# Antibody Fv substitutions against a Eubacteriales cupin domain protein

## The starting interface

The starting design was an antibody Fv that sat with loops from both chains against a cupin domain-containing protein from Eubacteriales. All structures and binding effects described here came from computational prediction, not measurement.

Target sequence: MLAKVLKDEGLIKSINGVNFVHKILKKGDVIDKHNHPGKEIVFAVMKGSFEITIGEEEKHLVKAGEALNFDGTNTISAVALDDSESLVVLVNKE

Starting design: VH: QVQLQESGPGLVKPSQTLSLTCSFSGFSSSDGQLKFGWIRQPSGKGLEWLAHIYSYDKKAYNPSLKSRLTISKDTSKNQVSLKITSVTAADTAVYFCARLSDVIESLDSWGQGTLVTVSS VL: DIQMTQSTSSLSASVGDRVTITCRASQSEDPVVNWYQQKPGKAVKLLIYWATSLLSGVPSRFSGSGSGTDYTLTISSLQQEDFATYFCQQDREYLYTFGQGTKLEIK

Structure prediction before any mutation:
């Protein structure tokens, strides 16, 4: 098979130091505060919207079709404002 | 702090149903998002995965044992449970519960385990 | 389906040694590979997730590597507290599979 549809929740692909995580959250669900030292992060919203906090006080409203890029040394937390899905891409830094 | 503690009957007779409970505390994620697994280890042997319960009550079972296993979660009691029907001596093991991390999807916190012996 | 094989059941080493423990997946389709440490009387600990990522709080002497079918756990300078049994584990399509374990013993 030449291609594979990746649709599951969780880590859906890991290749060459790049990790792809599919997050599925219901309205009001949270992504607990954490970080990923040594990684560069792209948080892409596929459905719904999130209020994302980077560090302690930097807040972003990120909607479907948008993405947030940040250094993984910084903490992230988030609240799903609707039923929401994201694809999080984590890249190991050299 | 995240804590997990298994509780079980210690001794179970063949053909009976084994019921295990894991009490959990110190988690900050929403109740619906909490994910857990059960793993066992027969004496002197390796780890054998039994079951997971994922977000919103989605479940997965070890295919070789699936017909005998039931996992459930009661977040109002801070408990996750496993039942194994029709036990035999082969079910004698230390049983562990573990948190399946919502961040990295790995078993990042384990209980100390509880020994269950199946004997006549 | 996917099996995780740790062909070495035990390994002897001395404090200060560099130790590698290997694990082989039965297929090359990018498995999620994790490494765990088990000591008698202690809770099992996650060390490495996603093949190469060190869990926060795990000593930096531990590292993971590999891709495709071959994965390794490396301890760069073995300490007294590192004598334990090590399991690799794979997650694919909600099916968890552990390797058989490699017991690391004092030489």
């Amino acid at each position: 098979m030449l291609a594979k549809v990746l649709k599951d929740e969780g880590l859906i692909k890991s290749i060459n130091g790049v990790n792809f995580v599919h997050k599925i959250l219901k309205k009001g669900d949270v992504i607990d505060k954490h970080n990923h030292p040594g990684k560069e992060i792209v948080f892409a919203v596929m459905k719904g919207s999130f209020e994302i906090t980077i560090g302690e006080e930097e807040k972003h409203l990120v909607k479907a079709g948008e993405a947030l890029n940040f250094d993984g040394t910084n903490t992230i937390s988030a609240v799903a404002l609707d039923d929401s899905e994201s694809l999080v891409v984590l890249v190991n830094k050299e | 702090q995240v804590q997990l503690q298994e509780s079980g009957p210690g001794l179970v007779k063949p053909s009976q149903t084994l019921s295990l409970t894991c009490s959990f505390s110190g988690f900050s994620s929403s109740d619906g998002q909490l994910k857990f697994g059960w793993i066992r280890q027969p004496s002197g042997k390796g780890l054998e995965w039994l079951a997971h319960i994922y977000s919103y009550d989605k479940k997965a079972y070890n295919p070789s044992l699936k017909s005998r296993l039931t996992i459930s979660k009661d977040t109002s009691k801070n408990q996750v449970s496993l039942k194994i029907t029709s036990v035999t001596a082969a079910d004698t093991a230390v049983y562990f519960c573990a948190r399946l991390s919502d961040v990295i999807e790995s078993l990042d916190s384990w209980g100390q385990g509880t020994l269950v012996t199946v004997s006549s | 389906d996917i099996q995780m094989t740790q062909s070495t059941s035990s390994l002897s080493a001395s404090v200060g040694d560099r130790v590698t423990i290997t694990c082989r997946a039965s297929q090359s389709e990018d498995p999620v590979v994790n490494w765990y440490q088990q000591k008698p009387g202690k809770a099992v600990k996650l060390l490495i997730y996603w093949a190469t990522s060190l869990l926060s709080g795990v000593p930096s002497r531990f590292s993971g590597s590999g891709s495709g079918t071959d994965y390794t756990l490396t301890i760069s300078s073995l300490q007294q507290e590192d004598f334990a049994t090590y399991f690799c584990q794979q997650d694919r399509e909600y099916l968890y599979t552990f390797g058989q374990g490699t017991k690391l013993e004092i030489k």

Binder residues carry H: (heavy) or L: (light), and target residues have no prefix. Numbering is sequential along each chain.

On the heavy side, H:S28, H:S29, H:Q33 and H:Y56 lay along the target stretch from K26 to D32, while CDR-H3 reached G10, K23 and H34. On the light side, L:W50 rested on a largely hydrophobic patch of L11, N19, V21 and L90, and acidic residues paired with K4 and K13. Each mutant was compared with the incumbent, the best design up to that point.

## The hydrophobic patch and surrounding polar contacts

H:Y56W + L:V32D + L:W50Y replaced a tyrosine that touched K26 and hydrogen-bonded to D29, a valine against L11, and the tryptophan on the patch. Predicted binding was much weaker, and the complex could not be placed reliably. A smaller ring and a charge beside L11 may have suited the patch poorly, though no substitution was tested alone.

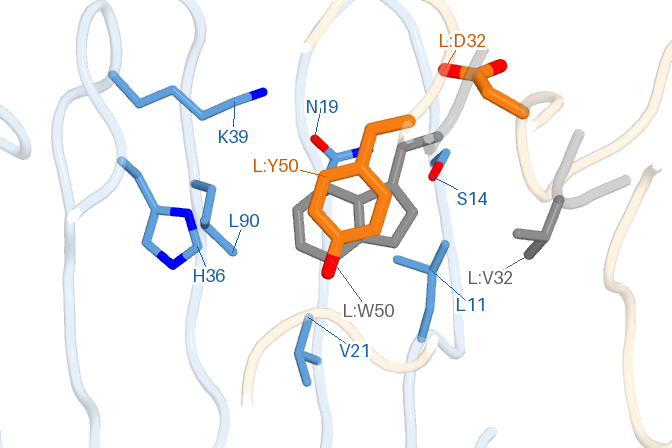
L:W50Y and L:V32D near L11, N19, V21 and L90, with old side chains gray, new ones orange and target residues blue. These views use one predicted model apiece and draw its polar contacts as dashes; the text counts only contacts that most of the models share.

H:S30K + L:D30Y + L:V32N changed a serine that grazed D29 and V30, the salt-bridge partner of K13, and the valine on L11. The set was predicted to be neutral. The lysine and tyrosine only brushed the target, and L:E93 lost its bridge to K4. L:N32 still lay against L11, suggesting that a small, uncharged polar residue could serve there.

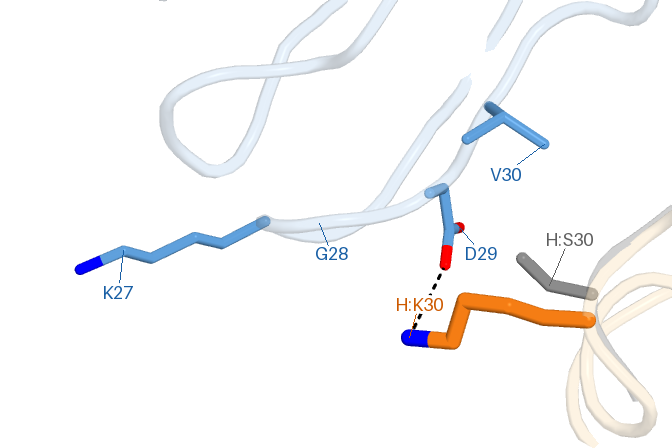
H:S30K beside target K27, G28, D29 and V30.

In H:S29H + L:D30Y, the old serine had hydrogen-bonded to D32 and the aspartate had paired with K13. Predicted binding was essentially unchanged. Histidine kept a bond to D32 and leaned on V30, while tyrosine lay against K13, so that salt bridge appeared replaceable.

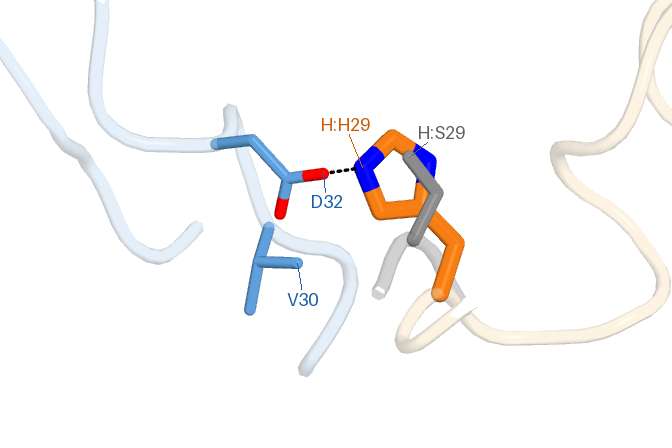
H:S29H with target V30 and D32.

L:E29D + L:W50K + L:Y94N altered a partner of K4, the patch tryptophan, and a tyrosine that touched D8 and bonded to the E9 backbone. This was computed to be strongly unfavorable, and no dependable arrangement emerged. Lysine on a hydrophobic surface was a plausible cause, though the other substitutions may have contributed.

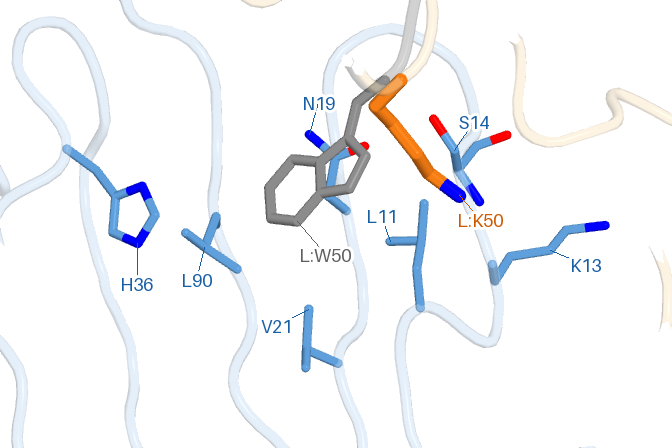
L:W50K, laid onto the earlier design's pose, near target L11, N19, V21 and L90.

## Around target K4, E9 and G10

H:K35A + H:E105D + L:S53F replaced a lysine without a lasting target contact, a glutamate against G10, and a serine bonded to K39. The mutant was predicted to be highly deleterious. Its placement was too uncertain for contacts to explain why.

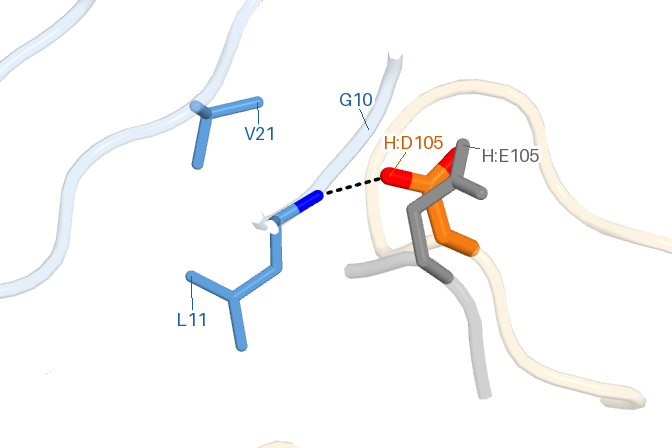
H:E105D near target G10, L11 and V21.

H:E105D alone shortened the side chain resting on G10. Predicted binding held steady. Aspartate only skimmed E9, G10 and L11, so the glutamate had probably contributed little, and the preceding loss more likely involved H:K35A, L:S53F or the combination.

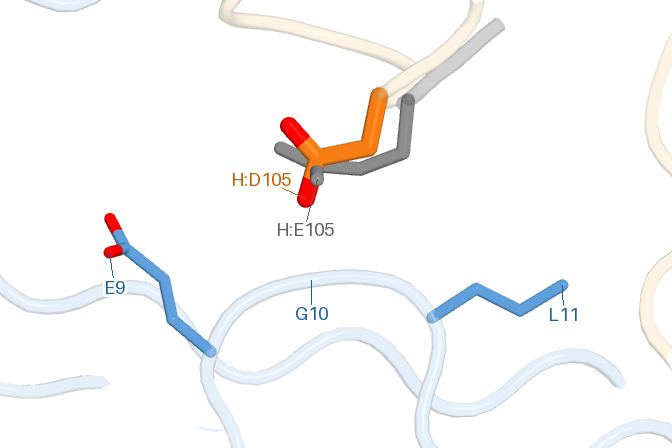
H:E105D beside target E9, G10 and L11.

L:E29Y replaced a glutamate that formed a salt bridge with K4. The computed effect was negligible. Tyrosine found no stable partner, suggesting that this ion pair was dispensable.

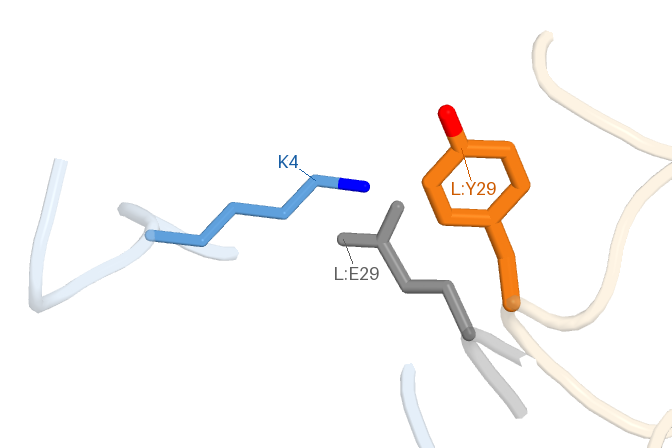
L:E29Y and target K4.

H:S28Y + H:E105T + L:V32H changed residues that had bonded to D32, rested on G10 and touched L11, respectively. Predicted binding was far weaker, with no trustworthy model of the complex. Crowding by the new rings was possible, but no single cause could be identified.

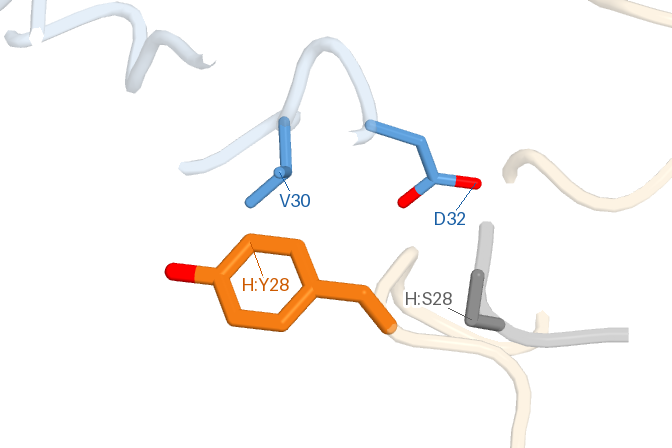
H:S28Y near target V30 and D32.

H:E105Y put an aromatic ring in place of the glutamate on G10. It was computed to be strongly favorable and became the incumbent. Tyrosine covered E9, G10 and V21 and hydrogen-bonded to E9, which also gained H:K35 and H:S55 as partners. The ring probably filled space that neither acidic residue could, and removing a negative charge may have helped E9 approach the binder.

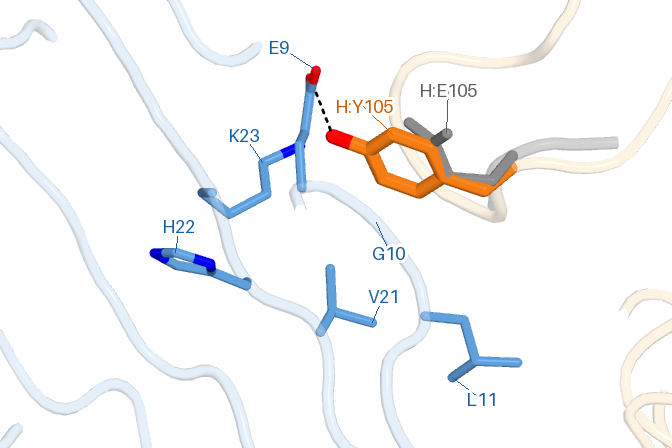
H:E105Y among target E9, G10, V21 and K23.

## The heavy-chain loops

H:Q33M replaced a glutamine that lay on D29 and bonded to the V30 backbone. It was predicted to be neutral and was not kept. Methionine retained the D29 contact without the hydrogen bond, which therefore seemed to matter little.

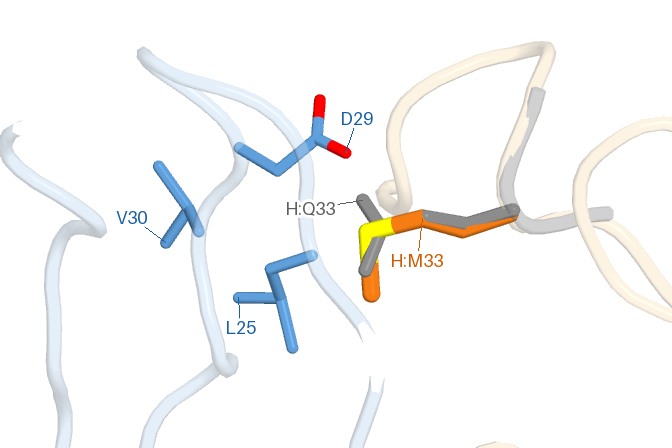
H:Q33M near target L25, D29 and V30.

H:Q33M + H:S55K + H:I104F repeated that substitution and also changed a serine bonded to E9 and an isoleucine with no persistent contact. Predicted binding was stronger, and all three were carried forward. H:K55 formed a salt bridge with E9 and bonded to the I24 backbone, while H:F104 settled against H36. Elsewhere, H:Y105 bonded to K23 and L:Y49 to H36, although H:K35 and H:K58 lost salt bridges. Since methionine alone had been neutral, the gain probably involved the lysine, the phenylalanine or both.

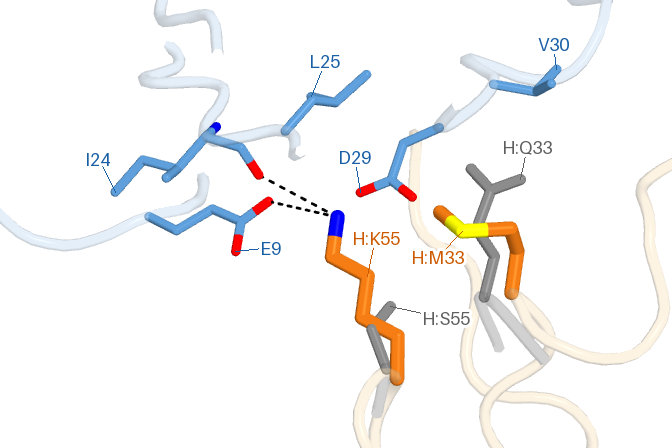
H:Q33M and H:S55K near target E9, I24 and D29, with the old binder laid onto the new pose.

H:S101N enlarged a CDR-H3 serine that had no regular target partner. The change was predicted to be deleterious. Asparagine found no partner either, but light-chain contacts with N35, H36 and K39 were lost as others formed at K4 and D8. An indirect shift in how the Fv sat may have been responsible.

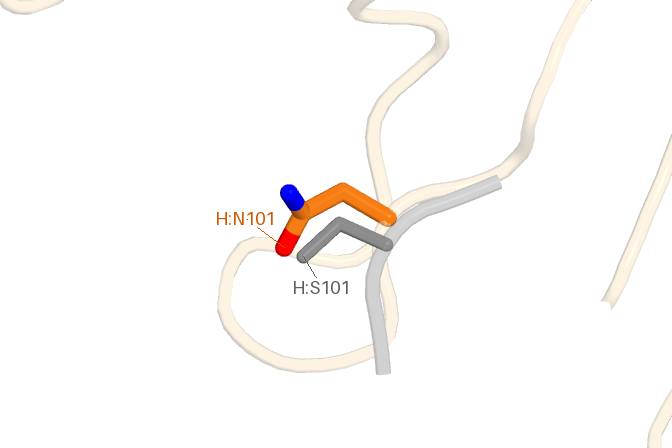
H:S101N, with no target residue close enough to draw.

## CDR-H3 and the light-chain loops

H:L100Y + L:T52D changed two residues that did not consistently reach the target. The pair was computed to be favorable and joined the incumbent. L:D52 hydrogen-bonded to N92, and L:S56 exchanged a bond to N35 for contact with P37. H:Y100 still had no steady partner but might have supported its loop, so neither substitution could take sole credit.

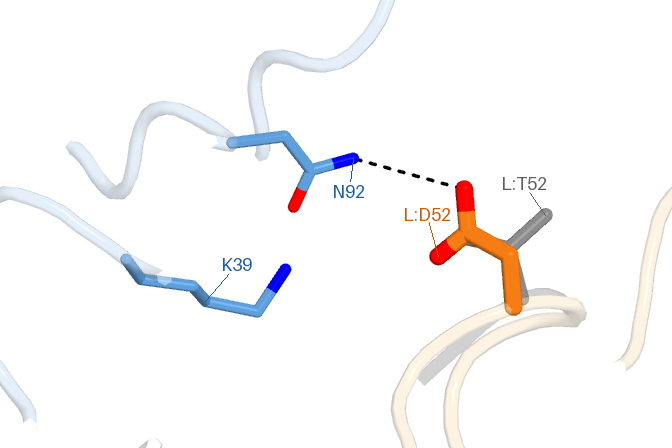
L:T52D beside target K39 and N92.

H:D102E + H:V103Q altered an aspartate whose backbone bonded to K23 and a valine on H34. Predicted binding was weaker. Both contacts persisted and glutamate added a salt bridge to K23, but it also came close to E9, and L:S56 left P37. Repulsion from E9 or a more polar neighbor for H34 may have outweighed the new bridge.

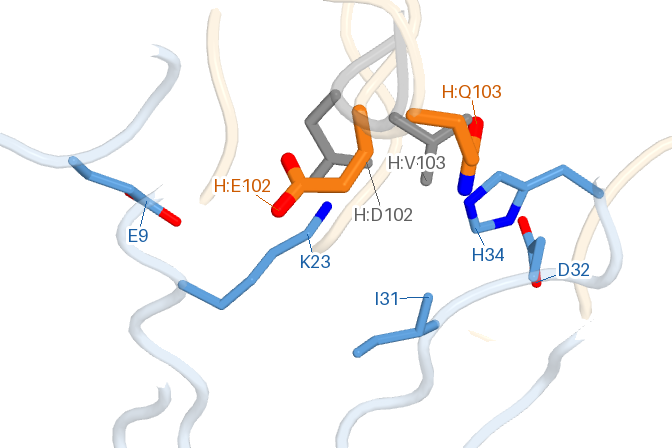
H:V103Q and H:D102E with target E9, K23, D32 and H34.

H:S29T + H:D102Y replaced the serine bonded to D32 and the same aspartate at K23. This pair was computed to be unfavorable. The backbone bond to K23 survived, but threonine lost D32, H:F104 lost H34 and L:S56 lost P37. The missing D32 bond may have mattered, as may extra bulk at H:102, which this mutant shared with the previous one.

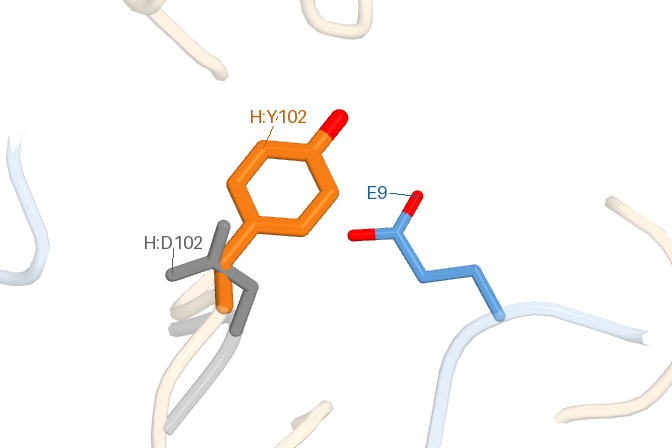
H:D102Y and target E9.

H:F104L + L:Y49H + L:S53T changed the phenylalanine on H34 and H36, a framework tyrosine bonded to H36, and the serine bonded to K39. Predicted binding fell sharply. The new residues made only glancing contact with H36 or K39, and H:Y56 lost its bond to the K26 backbone. The larger rings had probably enclosed H36 better, although L:S53T could also have contributed.

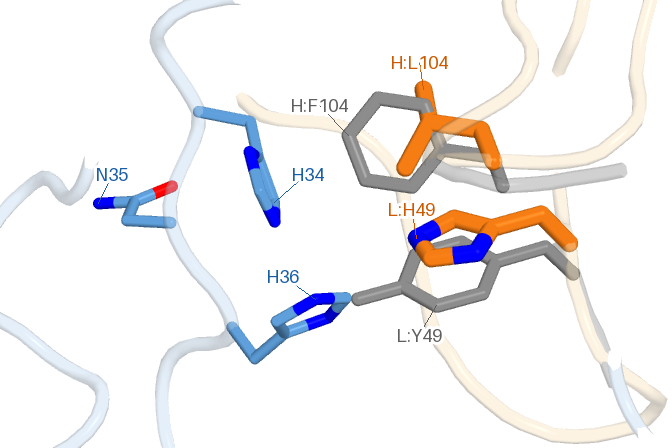
H:F104L and L:Y49H around target H34, N35 and H36.

L:D30R reversed the charge of an aspartate that by then only grazed S14. It was predicted to be neutral, and the incumbent stayed. Arginine formed a salt bridge with D8, perhaps offset by the loss of hydrogen bonds from H:Y56 to K26 and from L:D52 to N92.

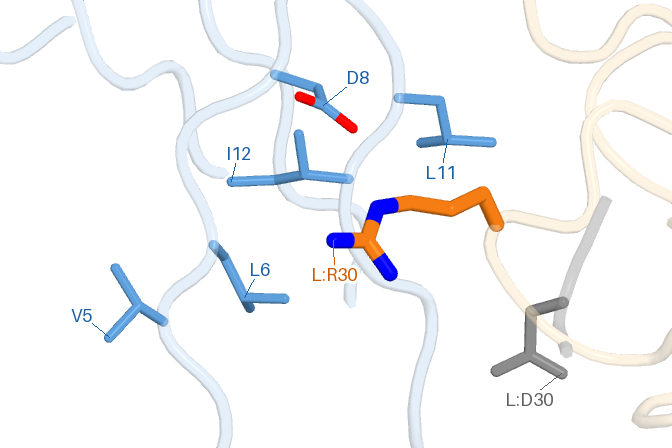
L:D30R near target D8, L11 and I12, with the old binder laid onto the new pose.

## The final interface

The best design carried H:Q33M + H:S55K + H:L100Y + H:I104F + H:E105Y + L:T52D, and its predicted binding was much stronger than that of the start.

Final design: VH: QVQLQESGPGLVKPSQTLSLTCSFSGFSSSDGMLKFGWIRQPSGKGLEWLAHIYKYDKKAYNPSLKSRLTISKDTSKNQVSLKITSVTAADTAVYFCARYSDVFYSLDSWGQGTLVTVSS VL: DIQMTQSTSSLSASVGDRVTITCRASQSEDPVVNWYQQKPGKAVKLLIYWADSLLSGVPSRFSGSGSGTDYTLTISSLQQEDFATYFCQQDREYLYTFGQGTKLEIK

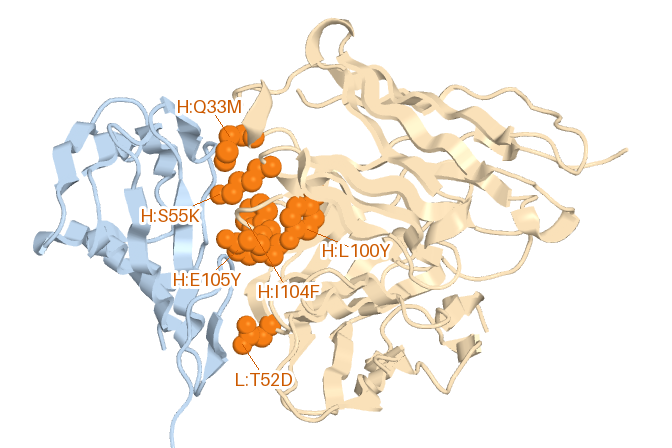
The final complex, with the target pale blue, the binder pale orange and side chains differing from the start as orange spheres.

The predictions favored an aromatic core. The clearest case was tyrosine at H:105, over G10 and V21. Evidence from combined substitutions also supported L:W50 on the hydrophobic patch and H:F104 and L:Y49 around H36. Around that core, the favored design placed a positive H:K55 at E9 and hydrogen-bonding side chains at D32 (H:S29), D29 (H:Y56), K39 (L:S53) and N92 (L:D52).

The predictions argued against an acid at H:105 and asparagine at H:101 and, less directly, against replacing the core rings or enlarging H:D102 or L:S53. Adding or removing CDR-L1 salt bridges to K4, D8 or K13 made little computed difference.